The target is a bacterial carrier domain-containing protein, and the sequence used here may cover just one domain of it. The binding site is largely helical, with exposed hydrophobic side chains accompanied by several acidic residues.

Target sequence: MSTNDIREAILRALRRIAPEADPASIDPARPLREQVDLDSVDFLNFLIGVHQELGVEVPEEDYPQVATLAGCVAYVEARMPAAG

Starting antibody Fv: VH: QVQLVQSGAEVKKPGASVKVSCKAFGYTSTFYLIHWVRQAPGQGLEWVGWIHFLAPIIRYAQKFQGRVTMTRDTSISTAYMELSRLRSDDTAVYYCARQVTLGGVRSYSWGQGTMVTVSS VL: DIQMTQSPSSVSASVGDRVTIACQASQYIDSALNWYQQRPGKAPQLLIYKASNLQSGVPSRFSGSGSGTDFTLTINSLQPEDFATYYCQQYDDLWYTFGGGTKLEIK

The two are predicted to dock like this:
């Protein structure tokens, strides 16, 4: 998967939880919870959605690494299952 | 339109365990938590914990750590709460509640409650 | 542990009155707060989620406000069916805590 494919999948998972989120307006370097109205349950379900889309599980101890869109993309890239 | 049906009332002696079930009927979504909440007679609500129904993620209130086990069987849409080493102050109505968050909107459905009486 | 302090513990009011119930968190919880109504012998029912959002099917005389640590449930034009106990509940960081409850008695 390309970096762009990973980002698009993460944004799909985000909009499933927060359909009002505009992907073009998301600053990849700022915390997602500052840009989108996500409480702790919403953020948990967002990360479960990322796992469903991309096969990458994010344990609670790693939540600080995935607070931003850029962080999510990097985290997933480092941990994507090998192709096939 | 989800209906939650809990198992029947239980009478237990101190030191025993109890396992309460909570079965969901009707439409279910993929992203939800099952909470367990108890209420002793004449008292307020006390959160016991939650289990995520699709992911292996659980949270127990600190007070219950080491005595409570929550499980689920997705094939029959049923969640379980087991409380061990029962004491008389565990006497309460135990509720399950299904929390769904989809599109930022919260939806809660509550079971009817299960009375657990612990007496010698 | 986030503690929720709910006040008053009980209130007596007449039909038509405006009633305000307060809930204070021991630390910042943003808007991660729900309000529940519980009638005697019944399971609780959600009234307000995320501090201020009215649950579907709940009468518009109920409203919630606040963020951070201080939250308020308001019932305008109290009705006889509003006799119940009301609970706030925080869920910041996925840890849940109920307030002690407020028993609303109709004169």
């Amino acid at each position: 998967m390309s970096t762009n494919d990973i980002r698009e999948a993460i944004l799909r998972a985000l909009r499933r939880i927060a359909p009002e989120a505009d992907p073009a307006s998301i600053d990849p370097a700022r915390p997602l919870r500052e840009q989108v109205d996500l409480d702790s349950v919403d953020f948990l379900n967002f990360l479960i959605g990322v796992h469903q889309e991309l096969g990458v599980e994010v344990p609670e101890e790693d939540y600080p690494q995935v607070a931003t869109l850029a962080g999510c993309v990097a985290y997933v890239e480092a941990r994507m299952p090998a192709a096939g | 339109q989800v209906q939650l049906v809990q198992s029947g009332a239980e009478v237990k002696k101190p030191g025993a365990s109890v396992k309460v079930s909570c079965k969901a009927f009707g439409y279910t979504s993929t992203f939800y938590l099952i909470h367990w909440v108890r209420q002793a007679p004449g008292q307020g609500l006390e959160w016991v914990g939650w289990i995520h129904f699709l992911a292996p993620i659980i949270r127990y209130a600190q007070k219950f750590q080491g005595r409570v086990t929550m499980t689920r069987d997705t094939s029959i849409s049923t969640a379980y709460m087991e409380l061990s080493r029962l004491r008389s102050d565990d006497t309460a109505v135990y509720y399950c509640a299904r929390q769904v968050t989809l599109g930022g909107v919260r939806s809660y459905s509550w079971g009817q409650g299960t009375m657990v009486t612990v007496s010698s | 542990d986030i503690q929720m302090t709910q006040s008053p513990s009980s209130v007596s009011a007449s039909v038509g009155d405006r009633v305000t119930i307060a809930c204070q968190a021991s630390q910042y919880i943003d808007s991660a707060l729900n309000w529940y109504q519980q009638r005697p012998g019944k399971a609780p029912q959600l009234l307000i989620y995320k501090a201020s959002n009215l649950q579907s099917g709940v009468p518009s005389r109920f409203s919630g406000s606040g963020s951070g640590t201080d939250f308020t449930l308001t019932i305008n034009s109290l009705q006889p069916e509003d006799f119940a106990t009301y609970y706030c509940q925080q869920y910041d960081d996925l840890w849940y805590t109920f307030g002690g409850g407020t028993k609303l008695e109709i004169k």

Binder residues carry the prefix H: (heavy chain) or L: (light chain), and target residues have none. Numbering is sequential along each chain and follows no antibody scheme. All structures and binding outcomes are computed predictions, not measurements.

In the starting model, the heavy chain covers L44, N45 and I48, while basic residues from both chains pair with D39, D42 and E60. Each candidate adds one mutation to the template, the best design so far, and is compared with it.

## Candidate 1: L:L94I

The CDR-L3 mutation L:L94I is expected to reduce affinity sharply. The leucine rests against S40, V41 and L44, whereas the isoleucine variant cannot be placed reliably on the target. Branching closer to the backbone may fit this patch poorly, although there are no dependable contacts to confirm it.

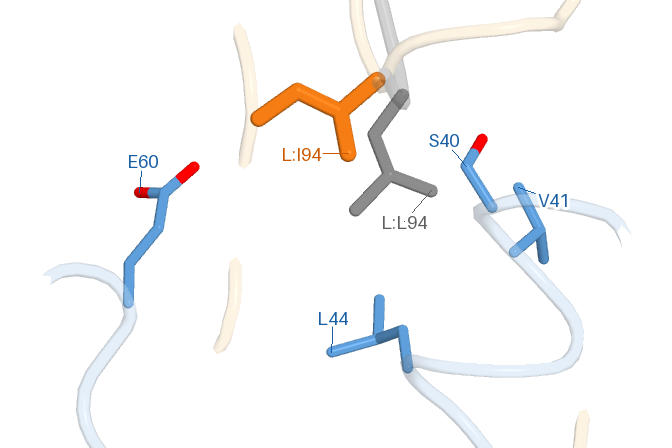
L:L94I is shown with the old side chain in gray, the new one in orange, and target residues S40, V41, L44 and E60 in blue. Dashes in these pictures mark polar contacts in a single prediction; some don't hold up in repeat predictions, and the text doesn't count them.

## Candidate 2: L:N53R

L:N53R, in CDR-L2, is expected to enhance affinity. The asparagine has no stable partner, but the longer, positive arginine forms a salt bridge with D37. In addition, L:K50 gains a hydrogen bond to the D37 backbone and L:Y91 meets V41, suggesting that the new charge pair settles the light chain against the target. This candidate becomes the template.

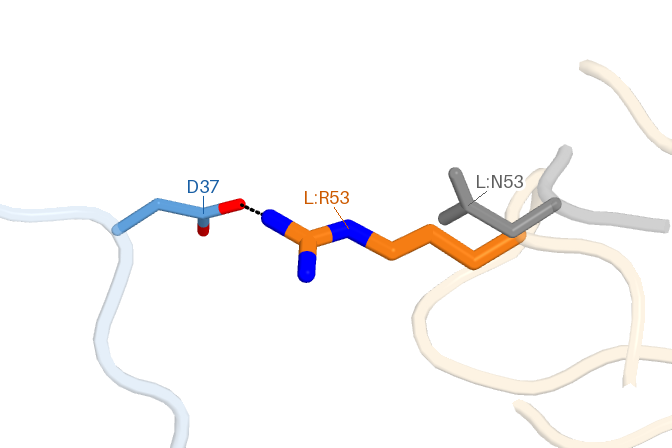
L:N53R is shown with target residue D37.

## Candidate 3: L:D92N

With L:D92N in CDR-L3, predicted affinity is essentially unchanged. Aspartate and asparagine both only graze S40, so the charge at this position appears to matter little. The template keeps L:D92.

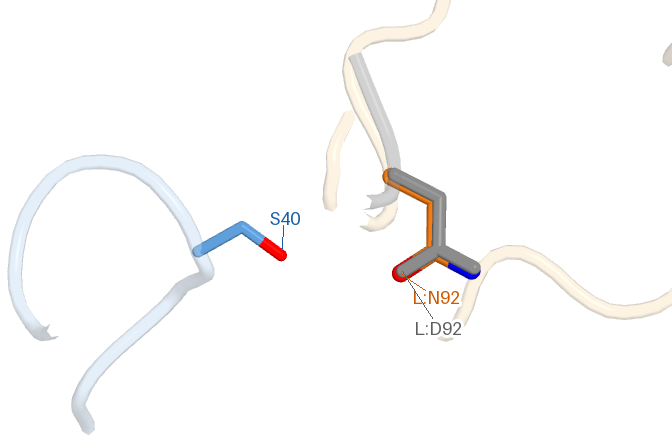
L:D92N appears beside target residue S40.

## Candidate 4: H:G104L

The CDR-H3 mutation H:G104L is expected to reduce affinity. Glycine lies at the fringe of R16, I17 and P19, and leucine merely brushes I17. Nearby, H:G103 gains a backbone hydrogen bond with I17, and H:T101 replaces H:R106 against V41. The added bulk may push the loop into a less favorable shape.

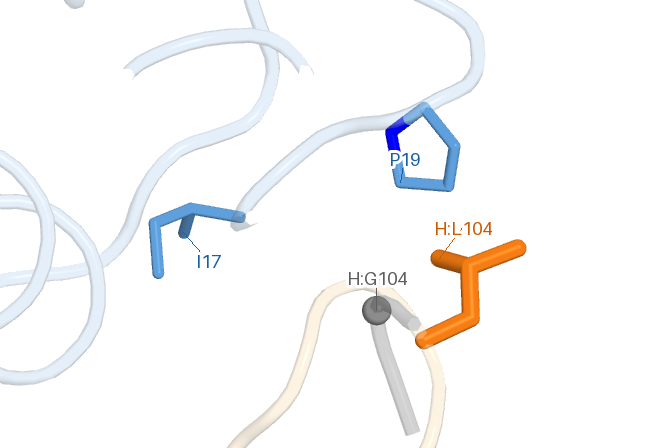
H:G104L is drawn with target residues I17 and P19.

## Candidate 5: H:H52Y

Enhanced affinity is expected from H:H52Y in CDR-H2. The histidine, though hydrogen-bonded to N45 in the starting model, contacts only I48 in the current template. Tyrosine covers both L44 and I48 and hydrogen-bonds to N45. A larger ring with a polar tip seems well matched to this mixed surface, and the mutation is carried forward.

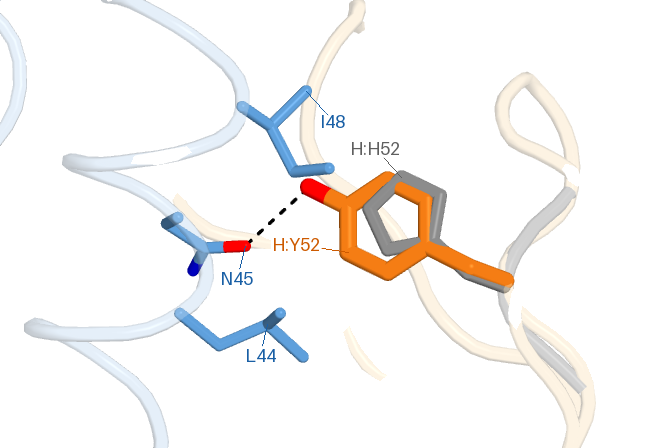
H:H52Y is shown with target residues L44, N45 and I48.

## Candidate 6: H:G104L

On the template that now carries H:Y52, H:G104L is expected to reduce affinity greatly. Leucine turns the glycine's glancing contact with P19 into real packing, but H:W50 and H:Y52 both lose L44, which H:L33 picks up. The local gain may come at the cost of shifting CDR-H2 on the helix.

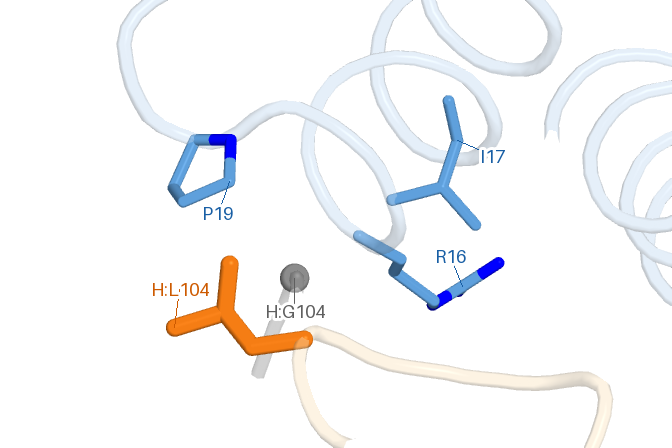
H:G104L appears with target residues R16, I17 and P19.

## Candidate 7: H:T101H

A large reduction in affinity is expected for H:T101H in CDR-H3. Threonine hydrogen-bonds to N45. Histidine makes a backbone hydrogen bond with N45, bonds to D42 and touches V41, while H:G103 gains a backbone bond with I17. However, H:R106 loses V41, and L:K50 loses its D37 backbone bond and its packing against D39. The ring plausibly crowds neighbors whose contacts are worth more than its own.

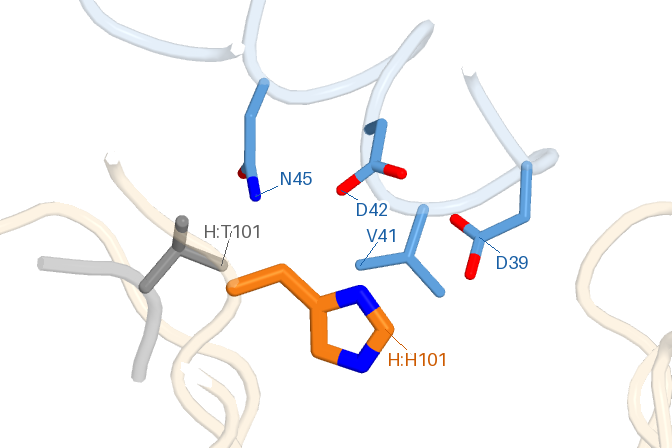
H:T101H is drawn among target residues D39, V41, D42 and N45.

## Candidate 8: H:R106G

H:R106G, also in CDR-H3, is expected to reduce affinity severely. The arginine forms salt bridges with D39 and D42 and lies against V41. Glycine has no side chain to do either job, and the variant finds no reliable binding orientation, consistent with the loss of an anchor.

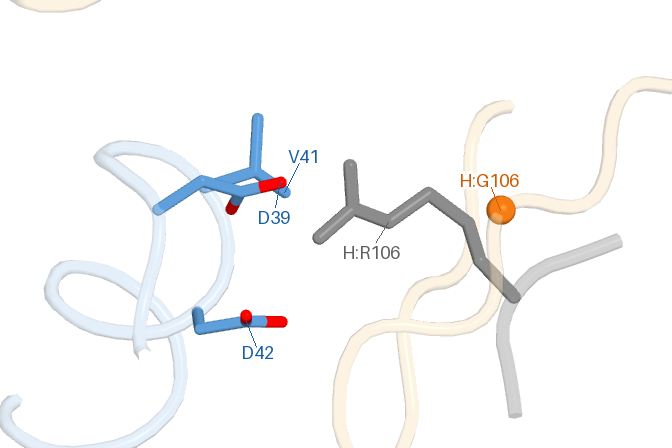
H:R106G is shown with target residues D39, V41 and D42.

## Candidate 9: H:R106Y

Placing an aromatic ring here, with H:R106Y, is expected to reduce affinity markedly. Tyrosine keeps the V41 contact and hydrogen-bonds to D39, but both salt bridges disappear, as does the bond from L:K50 to the D37 backbone. A neutral hydroxyl appears to be a poor substitute for a positive charge beside two carboxylates.

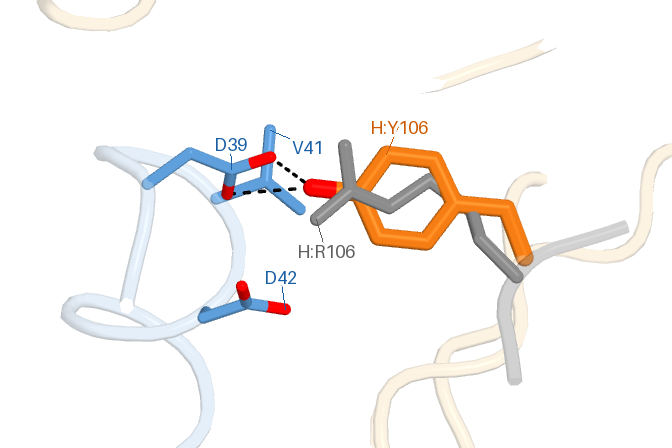
H:R106Y appears with target residues D39, V41 and D42.

## Candidate 10: H:Y52F

H:Y52F removes a single hydroxyl from CDR-H2 and is expected to reduce affinity greatly. Phenylalanine retains I48 but gives up L44 and the hydrogen bond to N45, and H:T101 loses its own bond to N45. The hydroxyl thus seems central to the tyrosine's advantage, perhaps by holding the ring in position.

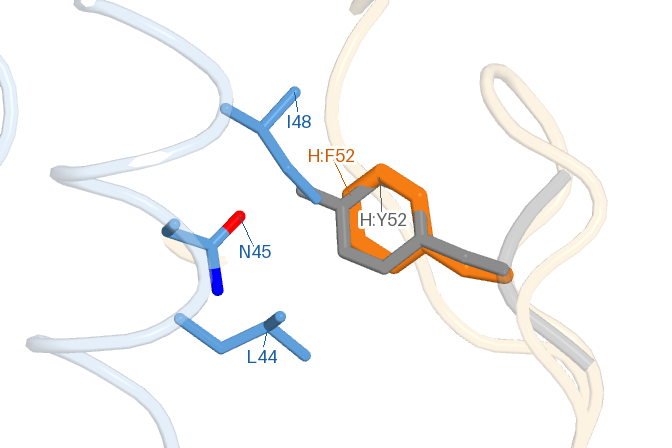
H:Y52F is drawn with target residues L44, N45 and I48.

## Candidate 11: H:G103L

Reduced affinity is expected with H:G103L in CDR-H3. Glycine only skims P19, whereas leucine forms a backbone-to-backbone hydrogen bond with R16, and H:G104 forms another with I17. These gains do not explain the outcome, though the loop may depend on the flexibility of glycine.

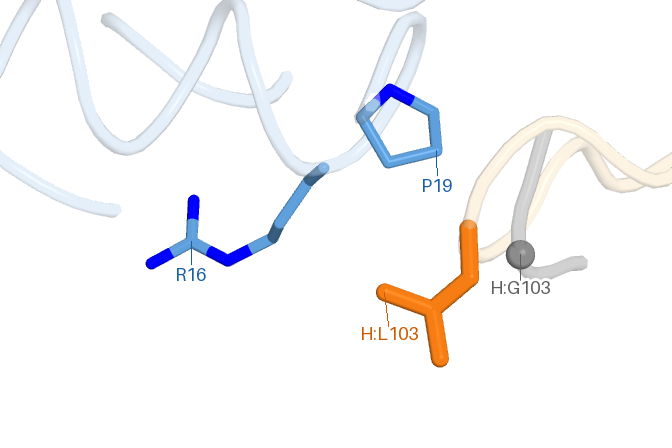
H:G103L is shown near target residues R16 and P19.

## Candidate 12: H:F31P

In CDR-H1, H:F31P is expected to reduce affinity sharply. Phenylalanine spreads across I17, N45, I48 and G49, while proline reaches only I48 and Q52. Its small ring probably leaves hydrophobic surface uncovered and may also constrain the loop backbone.

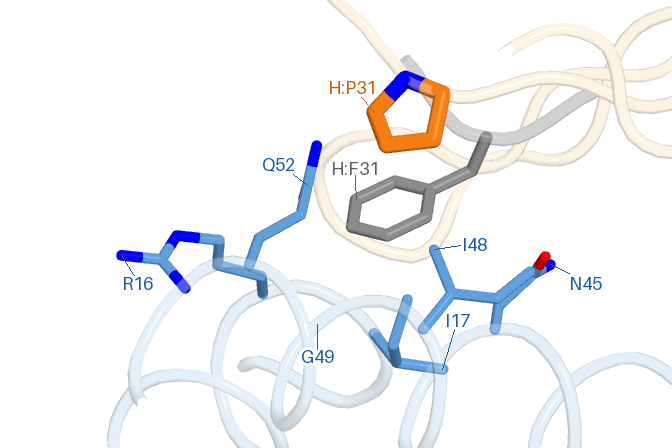
H:F31P appears with target residues R16, I17, N45, I48, G49 and Q52.

## Candidate 13: H:F31Y

H:F31Y adds a hydroxyl to the same phenylalanine and is expected to reduce affinity. Like proline, tyrosine contacts I48 and Q52 and loses I17, N45 and G49. The close approach to G49 may leave no room for a polar tip, so the group favored at H:Y52 is disfavored here.

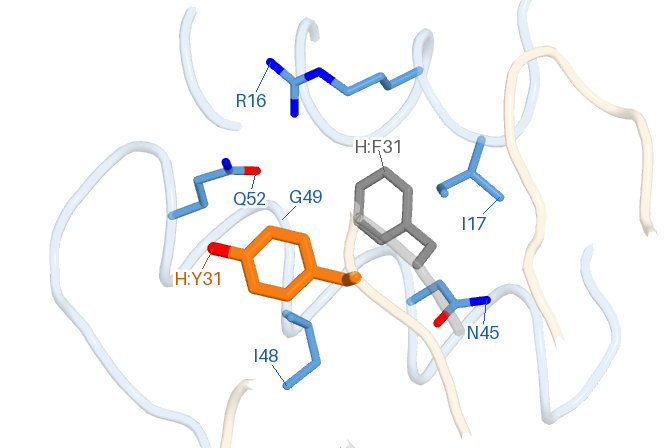
H:F31Y is drawn with target residues R16, I17, N45, I48, G49 and Q52.

## Candidate 14: H:R106L

The CDR-H3 mutation H:R106L is expected to reduce affinity drastically. Leucine is hydrophobic enough to suit V41 in principle, but it cannot replace the salt bridges to D39 and D42. No dependable bound arrangement emerges, again pointing to a need for the charge.

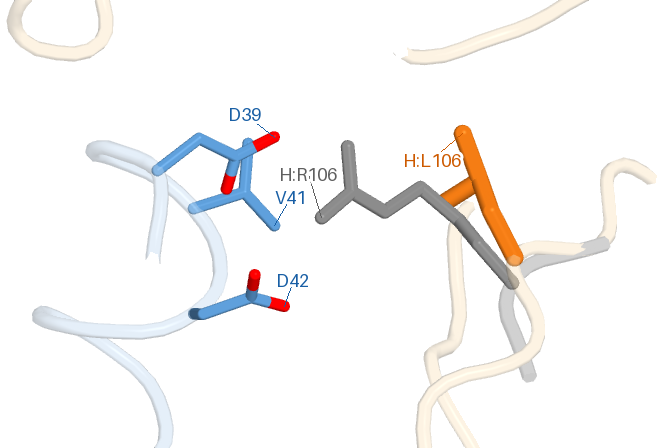
H:R106L is overlaid on the template's pose, with target residues D39, V41 and D42.

## Candidate 15: L:A32E

L:A32E, in CDR-L1, is expected to enhance affinity. Alanine makes no lasting contact. Glutamate forms a salt bridge with R33, lies against D39 and S40, and hydrogen-bonds to both the backbone and side chain of S40. Elsewhere, H:T30 gains contact with Q52. Although the site is acidic overall, R33 and S40 apparently offer a good niche for a carboxylate. The mutation joins the template.

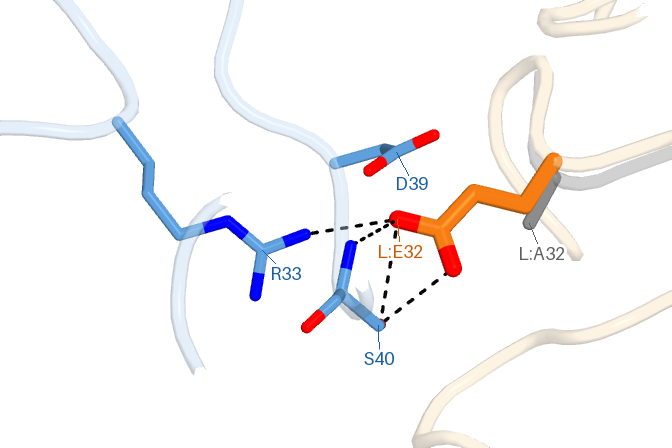
L:A32E is shown with target residues R33, D39 and S40.

## Candidate 16: H:R59K

H:R59K, in CDR-H2, is expected to leave affinity about the same. Lysine preserves the salt bridge with E60, suggesting that either positive side chain serves. The contact between H:T30 and Q52 lapses without evident cost, and the template retains arginine.

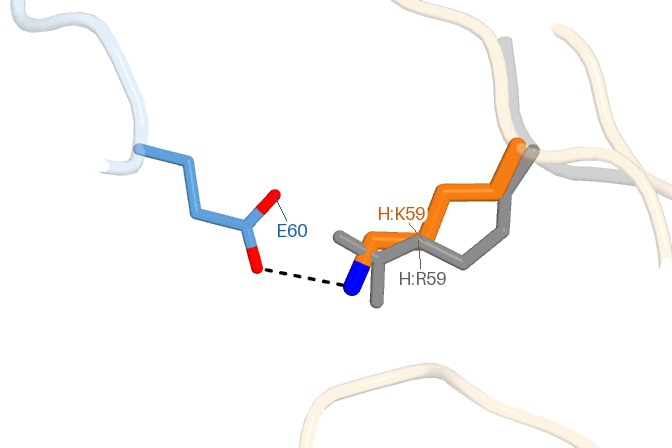
H:R59K appears beside target residue E60.

## Candidate 17: H:R106L

Repeated on the template containing L:E32, H:R106L is expected to reduce affinity. Leucine keeps none of the arginine's contacts with D39, V41 and D42. The hydrogen bonds from H:T101 to N45 and from L:K50 to the D37 backbone also go, and Q52 passes from H:T30 to H:F31. The penalty is milder than before, possibly because L:E32 helps hold the complex in place.

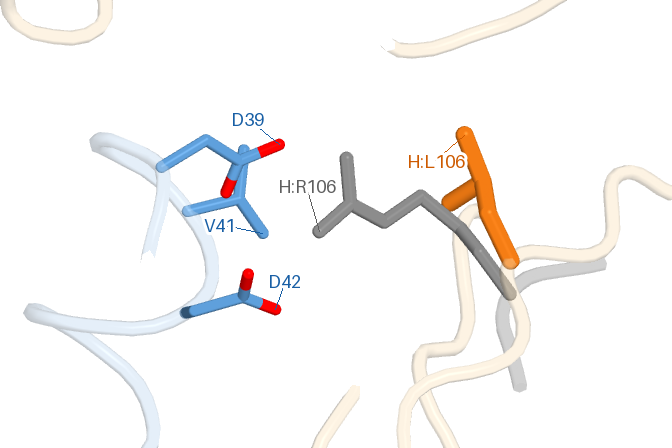
H:R106L is drawn with target residues D39, V41 and D42.

## Candidate 18: H:R106A

Shortening the same side chain, with H:R106A, is expected to reduce affinity greatly. Alanine has no stable contact with the target, while H:T101 loses its bond to N45 and H:T30 leaves Q52. As with the other replacements here, the missing salt bridges are the likeliest cause.

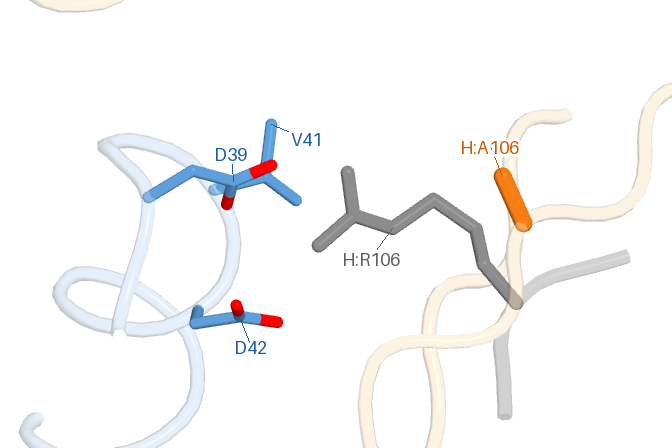
H:R106A is shown with target residues D39, V41 and D42.

## Final design

The best design is candidate 15, which combines L:N53R, H:H52Y and L:A32E. Together, these mutations are expected to enhance affinity greatly over the starting Fv.

Final sequence: VH: QVQLVQSGAEVKKPGASVKVSCKAFGYTSTFYLIHWVRQAPGQGLEWVGWIYFLAPIIRYAQKFQGRVTMTRDTSISTAYMELSRLRSDDTAVYYCARQVTLGGVRSYSWGQGTMVTVSS VL: DIQMTQSPSSVSASVGDRVTIACQASQYIDSELNWYQQRPGKAPQLLIYKASRLQSGVPSRFSGSGSGTDFTLTINSLQPEDFATYYCQQYDDLWYTFGGGTKLEIK

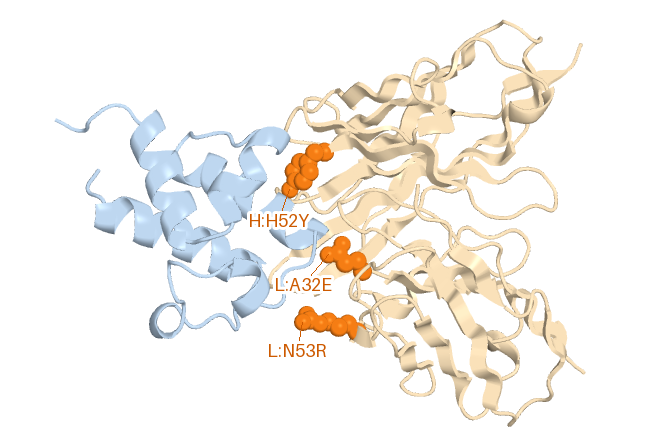
The whole final complex is shown with the target in pale blue, the binder in pale orange, and side chains that differ from the start as orange spheres.

## What the predictions favor

At the target's acidic residues, the predictions favor long, positive side chains. H:R106 pairs with D39 and D42 and outperforms every replacement tried, while L:R53 engages D37 and L:K50 spans D37 and D42. Either arginine or lysine at H:59 serves E60. An acidic side chain is favored at L:32, where glutamate reaches R33 and S40.

On the hydrophobic surface, the modelled preferences are specific: phenylalanine at H:31 over I17, I48 and G49, tyrosine at H:52 to cover L44 and I48 while bonding to N45, and leucine at L:94 against V41 and L44. Even close chemical relatives lower predicted affinity at all three.

In CDR-H3, the predictions favor a compact threonine at H:101 and glycine over leucine at H:103 and H:104. They argue against adding bulk at these positions, even when it creates new contacts.